Scientist: The target's very first residue, its N-terminal methionine, sits in the site we are looking at. The protein is a bacterial VapC ribonuclease, and the binder is a nanobody.

The target sequence is: MIYLESSALVKLVVAEPESSALRAYLAGQTGRVSSQLTRVEVLRAVRRANRPETTLRRAERTLERIALIPLDEPTLARAAALDPPALRSLDAIHLATALSIDRLHAVVTYDRRLADAAADAGLTVASPA

The starting nanobody is: DVQLVESGGGLVQPGGSLRLSCAASGFTSINNFLSWFRQAPGKEREFIGAINWNGGGTYYADSEKGRFTISRDNSKNTLYLQMNSLRPEDTAVYYCAALKGDSLTSVSSYDYWGQGTLVTVSS

The predicted pose of the binder on its target:
């Protein structure tokens, strides 16, 4: 099982320098999971970056291939309590969601703050490039 | 098509253990999440936990973490639910289900369901 944070999911929707390496990395992986938060984050990022209609449909298809974990009360409570206090709320929700998965292979993210917090929490982090 | 058949339900005393089985076939590798749900009398179906069929990673409802373990045997195409320290409130029909939608814990994201197996926890 591999956790794809929103910055990684955006690279699957919008071509960026890291997109080819990310796809190659994911070809060897199964069980793609994320937070339901990514429905907001990925779609909003796509709207800011490109023509919303065509790219938006690609984003929706990409998210359909990802199993999403809801923002339930236990996850939100854990996110609120995570260290460091400076971790932004959305990153804390991603980290709390990833920590709720047993034997997670890796968190895939390109956000440096989330990557550092995940590594400090004992998770394996990947940022293929 | 996906086919799911649960077994192993029965009567068990409080504090006891029980292992449920789900024979699973007919699914592909993409988004292969299998999950256990339960439905107590008069209640809605409730998510217990999910496993990635290929990789063995698991996700549990917070209330069930520590007592219940999901595992698989790919050589037998079988999903298991090991239940320990059973309580009377664990009395329910237990279902295995295969994810088709994108919400890991939502009943509406599961199109494929077994018939269910009854677990009764009572002295």
């Amino acid at each position: 099982m591999i956790y794809l944070e929103s910055s990684a999911l955006v690279k699957l929707v919008v071509a960026e320098p890291e997109s080819s390496a990310l796809r190659a990395y994911l070809a060897g992986q199964t069980g793609r999971v994320s937070s339901q938060l990514t429905r907001v984050e990925v779609l909003r990022a796509v709207r800011r970056a490109n023509r919303p209609e065509t790219t938006l449909r690609r984003a929706e298809r990409t998210l359909e291939r990802i199993a999403l974990i809801p923002l339930d009360e236990p996850t939100l409570a854990r996110a609120a309590a995570l260290d460091p206090p400076a971790l932004r709320s959305l990153d804390a929700i991603h980290l709390a969601t990833a920590l709720s998965i047993d034997r997670l292979h890796a968190v895939v993210t390109y956000d440096r703050r989330l990557a550092d917090a995940a590594a400090d929490a004992g998770l394996t982090v990947a940022s293929p490039a | 098509d996906v086919q799911l058949v649960e077994s192993g339900g029965g009567l068990v005393q409080p504090g006891g253990s029980l292992r449920l089985s789900c024979a699973a076939s007919g699914f592909t590798s993409i988004n292969n999440f299998l999950s256990w749900f339960r439905q107590a009398p008069g209640k809605e179906r409730e998510f217990i936990g999910a496993i990635n069929w290929n990789g063995g990673g698991t996700y549990y409802a917070d209330s069930e973490k520590g007592r219940f373990t999901i595992s698989r045997d790919n050589s037998k195409n079988t999903l298991y639910l090991q239940m320990n320290s059973l309580r009377p409130e664990d009395t329910a029909v237990y279902y295995c289900a295969a994810l088709k939608g994108d919400s890991l814990t939502s009943v509406s994201s599961y199109d494929y369901w077994g018939q269910g197996t009854l677990v009764t926890v009572s002295s």

Colleague: All the structures and binding outcomes here are computed predictions, with no assay behind them. Numbering runs sequentially along each chain, without an antibody scheme. Each design is compared with the parent sequence, meaning the best one so far.

Scientist: So if I introduce G55S in the nanobody's CDR2, does binding go down?

Colleague: Yes, predicted binding drops sharply. G55 only grazes target T30, yet with serine there the nanobody has no reliable placement. So slight a contact explains little. Glycine can adopt backbone angles that other residues resist, and the loop may depend on that.

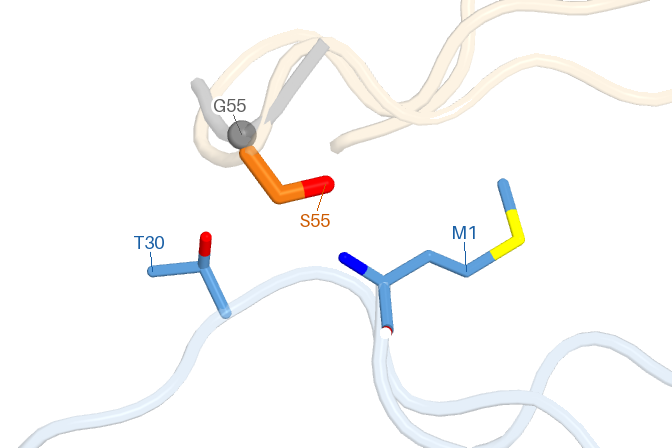
G55S is overlaid on the parent's pose, with the old residue in gray, the new one in orange and target M1 and T30 in blue. These views use one predicted model apiece and draw its polar contacts as dashes; only those that persist from model to model count as bonds in the text.

Scientist: Is the Y59L variant, also in CDR2, a poorer binder than the parent sequence?

Colleague: Yes, it is predicted to be poorer. Y59 rests against target I69 and S100. Leucine reaches both too, but the nanobody's L104 loses its own contact with I69. The broad aromatic ring may seat this region better than a shorter, branched side chain.

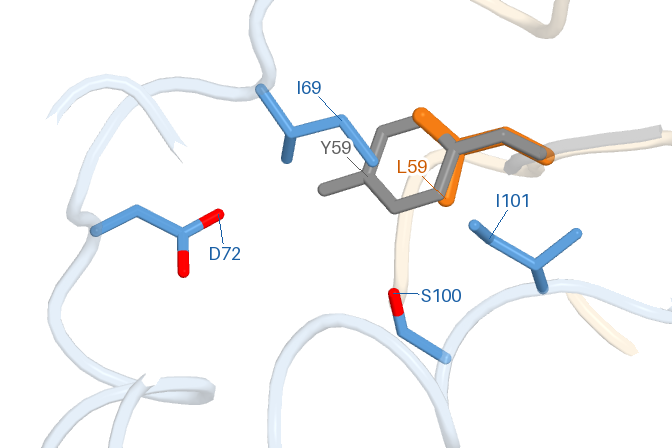
Y59L is shown with target I69, D72, S100 and I101.

Scientist: Could T58K, next door, weaken the interaction?

Colleague: Yes, the prediction is that it does. Either residue makes a main-chain hydrogen bond with the backbone of target D102. Lysine gains no salt bridge to that aspartate, and the nanobody's N52 stops pressing against target G31. The longer, charged chain seems to disturb the loop for nothing in return.

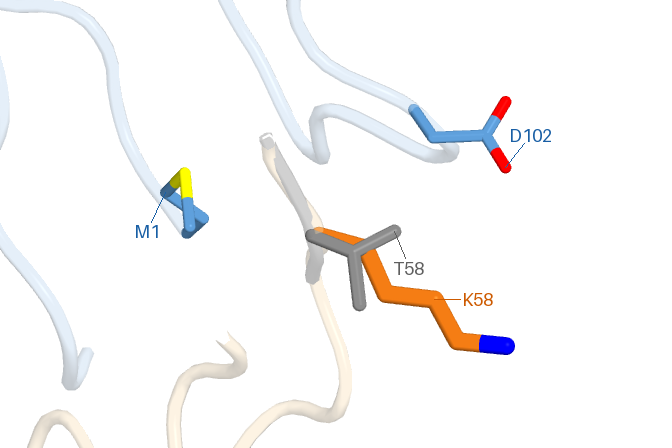
T58K is shown beside target M1 and D102.

Scientist: Would L104M, in CDR3, bind better or worse than the parent sequence?

Colleague: Far worse, by the prediction. L104 pairs its backbone with that of L68 on a target strand, while its side chain lies against the flanking A67 and I69. With methionine, no convincing complex emerges. Both are hydrophobic, so I suspect that leucine's branched shape matters.

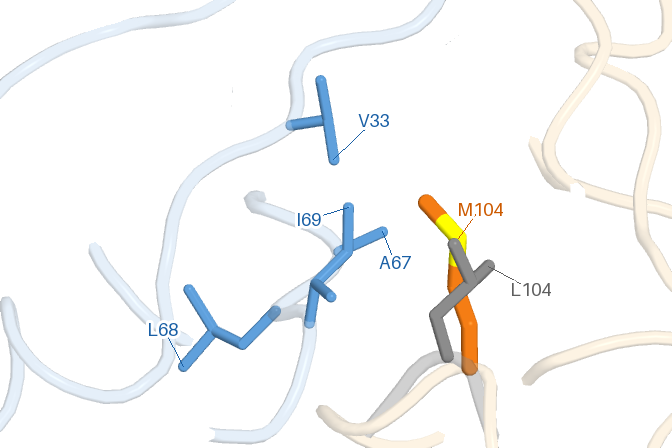
L104M is overlaid on the parent's pose near target V33, A67, L68 and I69.

Scientist: Is complex formation favored or disfavored by G56R in CDR2?

Colleague: Favored, as modelled, so G56R joins the parent sequence. The glycine's backbone hydrogen-bonds to target R103, whereas the arginine's backbone bonds to that of target M1. The nanobody's F33 also gains contact with target V33, and its N52 gains a hydrogen bond to the backbone of target T30. These gains apparently outweigh having a positive charge close to R103.

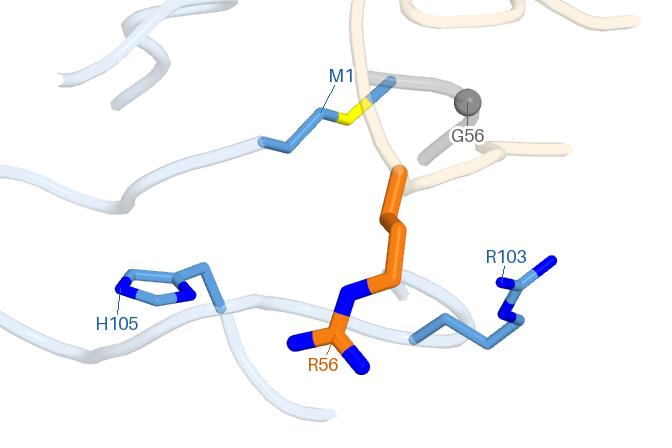
G56R is shown with target M1, R103 and H105.

Scientist: If I now introduce Y59K/S103L, spanning CDR2 and CDR3, does binding go down?

Colleague: Yes, computed binding falls steeply. In the parent, Y59 covers target I69 and S100, and S103 just brushes target L68. The variant has no dependable pose. Losing the ring is a plausible cause, given Y59L, but this design cannot separate the two mutations.

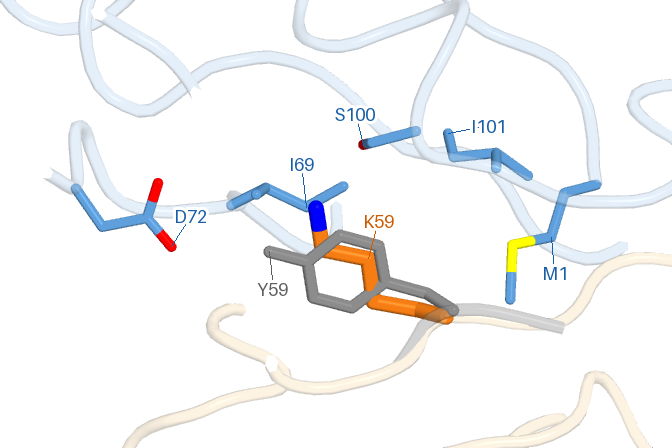
Y59K is overlaid on the parent's pose among target M1, I69, D72, S100 and I101.

Scientist: Is the variant with D102N/S103L in CDR3 a poorer binder than the parent sequence?

Colleague: No, it is predicted to be better, and both mutations are carried forward. The nanobody's own D102 forms a salt bridge with target R39. Asparagine gives that up and hydrogen-bonds to the backbone of target L63, keeping the contact with target E64 and the main-chain bond to target L68. Its amide can donate a hydrogen bond, which a charged aspartate cannot, and that may suit this spot. L103 only skims target Q36 and L68, and the nanobody's F33 loses target V33. Neither mutation appears alone, so the credit goes to the pair.

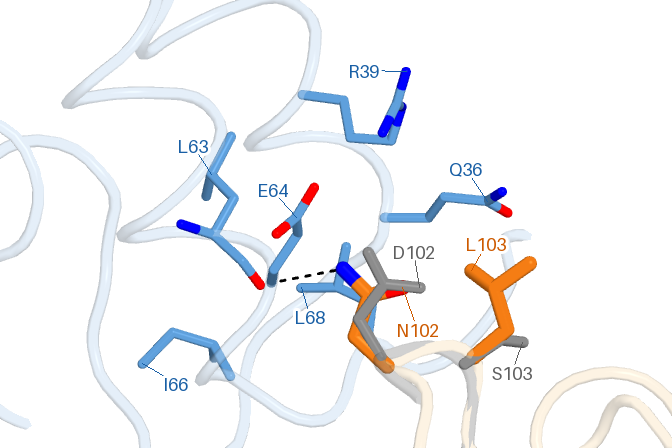
D102N/S103L is shown with target Q36, R39, L63, E64, I66 and L68.

Scientist: Could Y59K/L99D weaken the interaction?

Colleague: Yes, it is expected to weaken it greatly, leaving no trustworthy pose. The parent's Y59 lies on target I69 and S100, and its L99, in CDR3, lightly touches target A67. Putting charges beside a largely nonpolar surface is probably costly. Y59K is now common to two large losses, though L99D may contribute here.

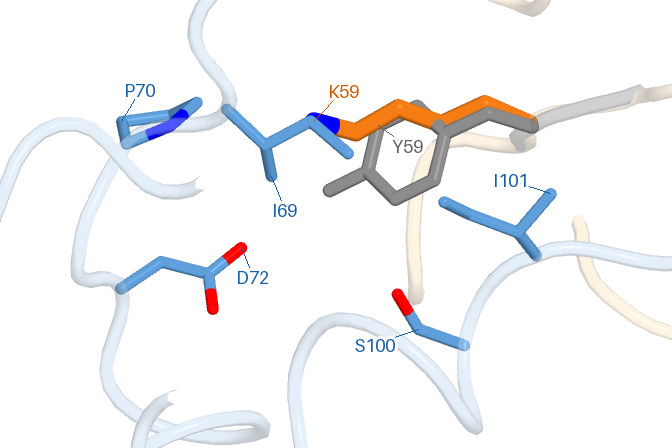
Y59K is overlaid on the parent's pose near target I69, P70, D72, S100 and I101.

Scientist: Would S109D, further along CDR3, bind better or worse?

Colleague: Much worse than the parent sequence, according to the prediction. S109 has no consistent contact with the target, yet the aspartate variant finds no clear placement. The contacts do not explain this one.

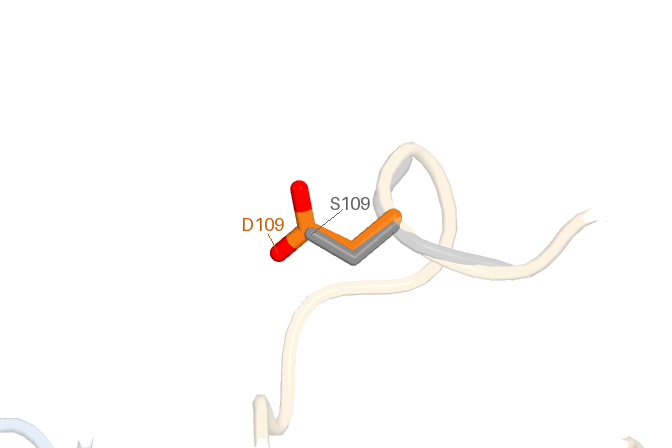
S109D is overlaid on the parent's pose, with no target residue close enough to draw.

Scientist: Is complex formation favored or disfavored by I30S in CDR1?

Colleague: Neither; predicted binding is about the same, and the parent sequence stays. I30 grazes target R65, while serine grazes target T30. The nanobody's N31 picks up a hydrogen bond to the backbone of target G31, with no clear benefit. This side chain looks peripheral.

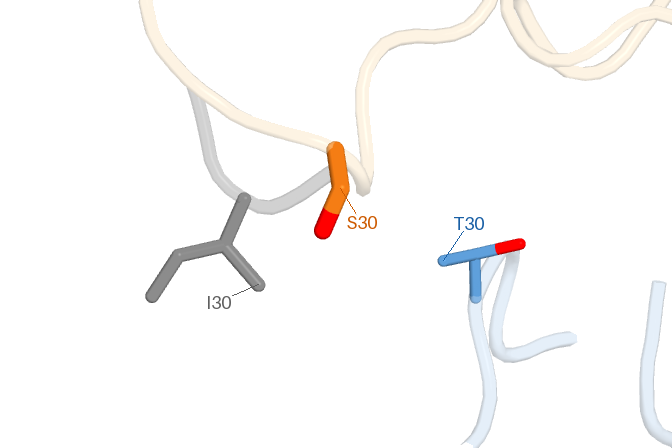
I30S is shown near target T30, with the parent overlaid on the new pose.

Scientist: If I introduce G55K/L104N, does binding go down?

Colleague: Yes, it is predicted to drop a long way, with no credible complex. The nanobody loses both the glycine near target T30 and the leucine that bonds to target L68 through its backbone and leans on I69. A polar asparagine probably suits that isoleucine poorly. Both positions are sensitive to single mutations, though, so either could be responsible.

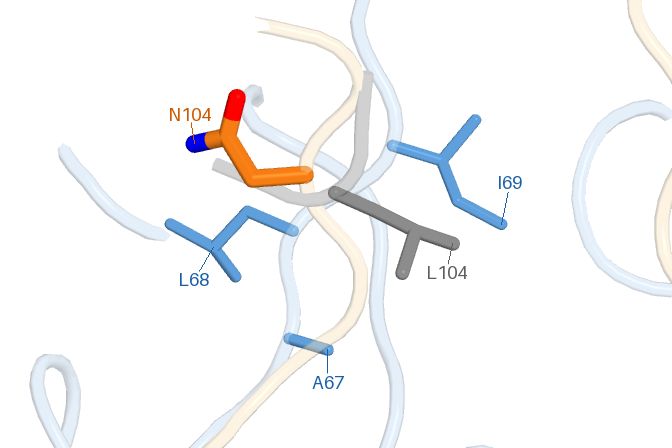
L104N is overlaid on the parent's pose beside target A67, L68 and I69.

Scientist: Is the G55S/G57S variant a poorer binder than the parent sequence?

Colleague: Yes, far poorer in the prediction. In CDR2, G55 brushes target T30, and G57 brushes target M1, D102 and R103. Neither serine holds a contact, and the nanobody shifts. Its F33 leaves target G31, and its N52 loses the hydrogen bonds to T30. That fits a loop needing glycine for its shape, but G55S is already damaging alone, so the effect of G57S is unknown.

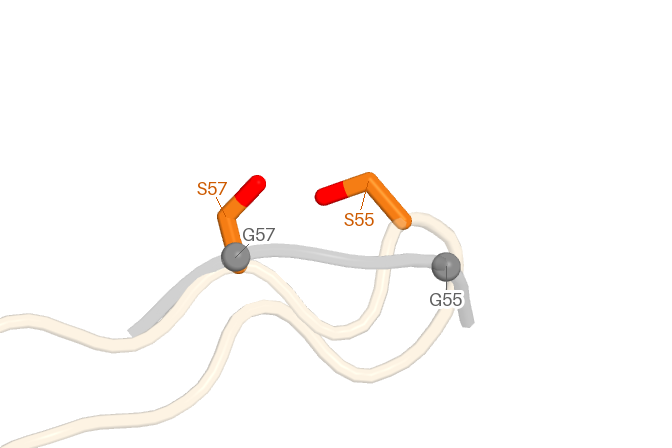
G55S/G57S is shown with the parent overlaid on the new pose and no target residue close enough to draw.

Scientist: Could F33I, in CDR1, weaken the interaction?

Colleague: Yes, it is expected to weaken it severely. F33 spans target M1, G31 and A67, and with isoleucine the nanobody has no well-defined position. A flat ring presumably bridges those residues in a way that a smaller, branched side chain cannot.

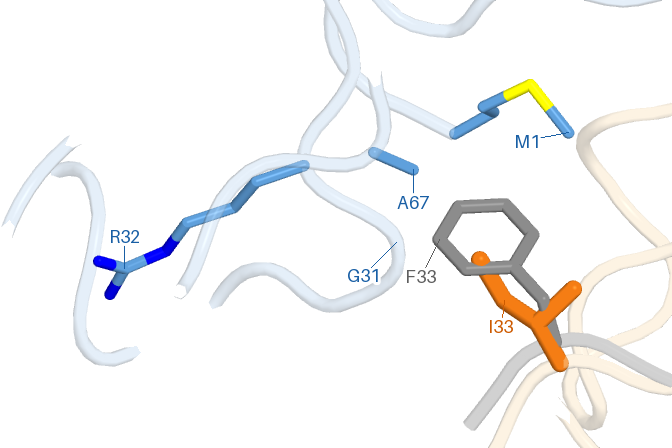
F33I is overlaid on the parent's pose among target M1, G31, R32 and A67.

Scientist: Would N52F/G57S, both in CDR2, bind better or worse?

Colleague: Far worse than the parent sequence, as computed, and no reliable pose appears. N52 hydrogen-bonds to both the side chain and the backbone of target T30, which a phenylalanine side chain cannot do. G57S may also strain the loop near target M1, D102 and R103, so the cause stays open.

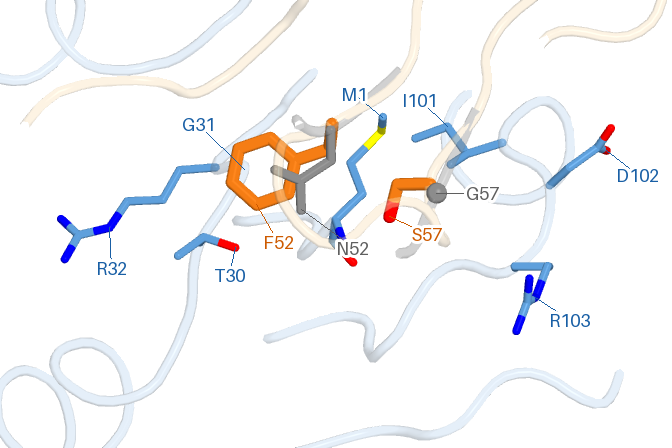
N52F/G57S is overlaid on the parent's pose near target residues including M1, T30, G31, D102 and R103.

Scientist: Is complex formation favored or disfavored by N52Y/T58R?

Colleague: Disfavored in the prediction. Tyrosine keeps a hydrogen bond to target T30, lies against T30 and G31, and bonds to the backbone of G31 in place of that of T30. Arginine keeps threonine's main-chain bond to target D102 and adds a salt bridge there, but approaches the target's positive R103. The nanobody's L103 settles against target Q36, while its N54 loses T30. Crowding or repulsion may outweigh the new contacts.

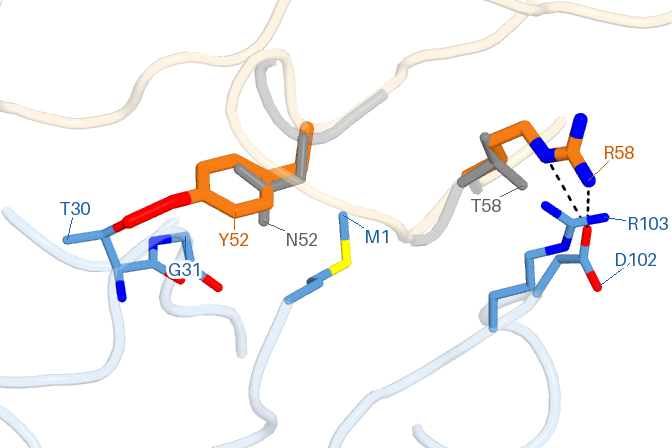
N52Y/T58R is shown with target M1, T30, G31, D102 and R103.

Scientist: Which design comes out best overall?

Colleague: It is G56R/D102N/S103L, which has a confidently modelled interface and is predicted to bind far better than the starting nanobody.

Its sequence is: DVQLVESGGGLVQPGGSLRLSCAASGFTSINNFLSWFRQAPGKEREFIGAINWNGRGTYYADSEKGRFTISRDNSKNTLYLQMNSLRPEDTAVYYCAALKGNLLTSVSSYDYWGQGTLVTVSS

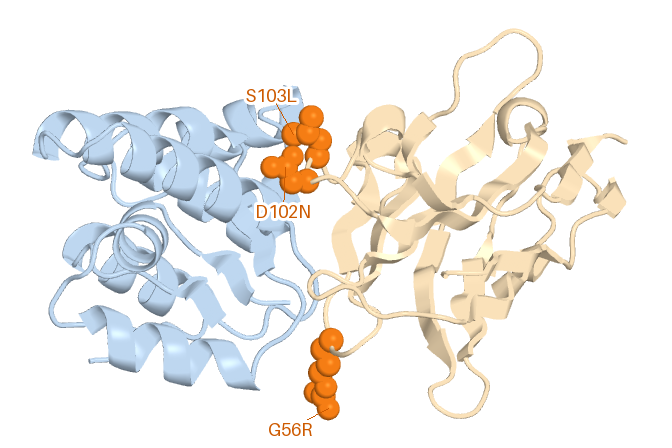
The whole final complex shows the target in pale blue and the nanobody in pale orange, with the G56R/D102N/S103L side chains as orange spheres.

Scientist: So what does this target want from a binder?

Colleague: The predictions favor backbone pairing supported by well-fitted side chains. The nanobody's R56 and T58 pair with target M1 and D102, and its N102 and L104 pair with target L68. Around these bonds, they favor an aromatic F33 over target M1, G31 and A67, an aromatic Y59 and a branched, hydrophobic L104 against target I69, and a small, hydrogen-bonding N52 at target T30. Arginine is preferred to glycine at binder position 56, and the neutral N102 is favored together with L103.

They argue against replacing the nanobody's G55, reshaping its F33, Y59 or L104, or placing a long positive side chain at position 58 or aspartate at 109. The warnings about binder positions 52, 57 and 99 are less certain, because those mutations only come in pairs.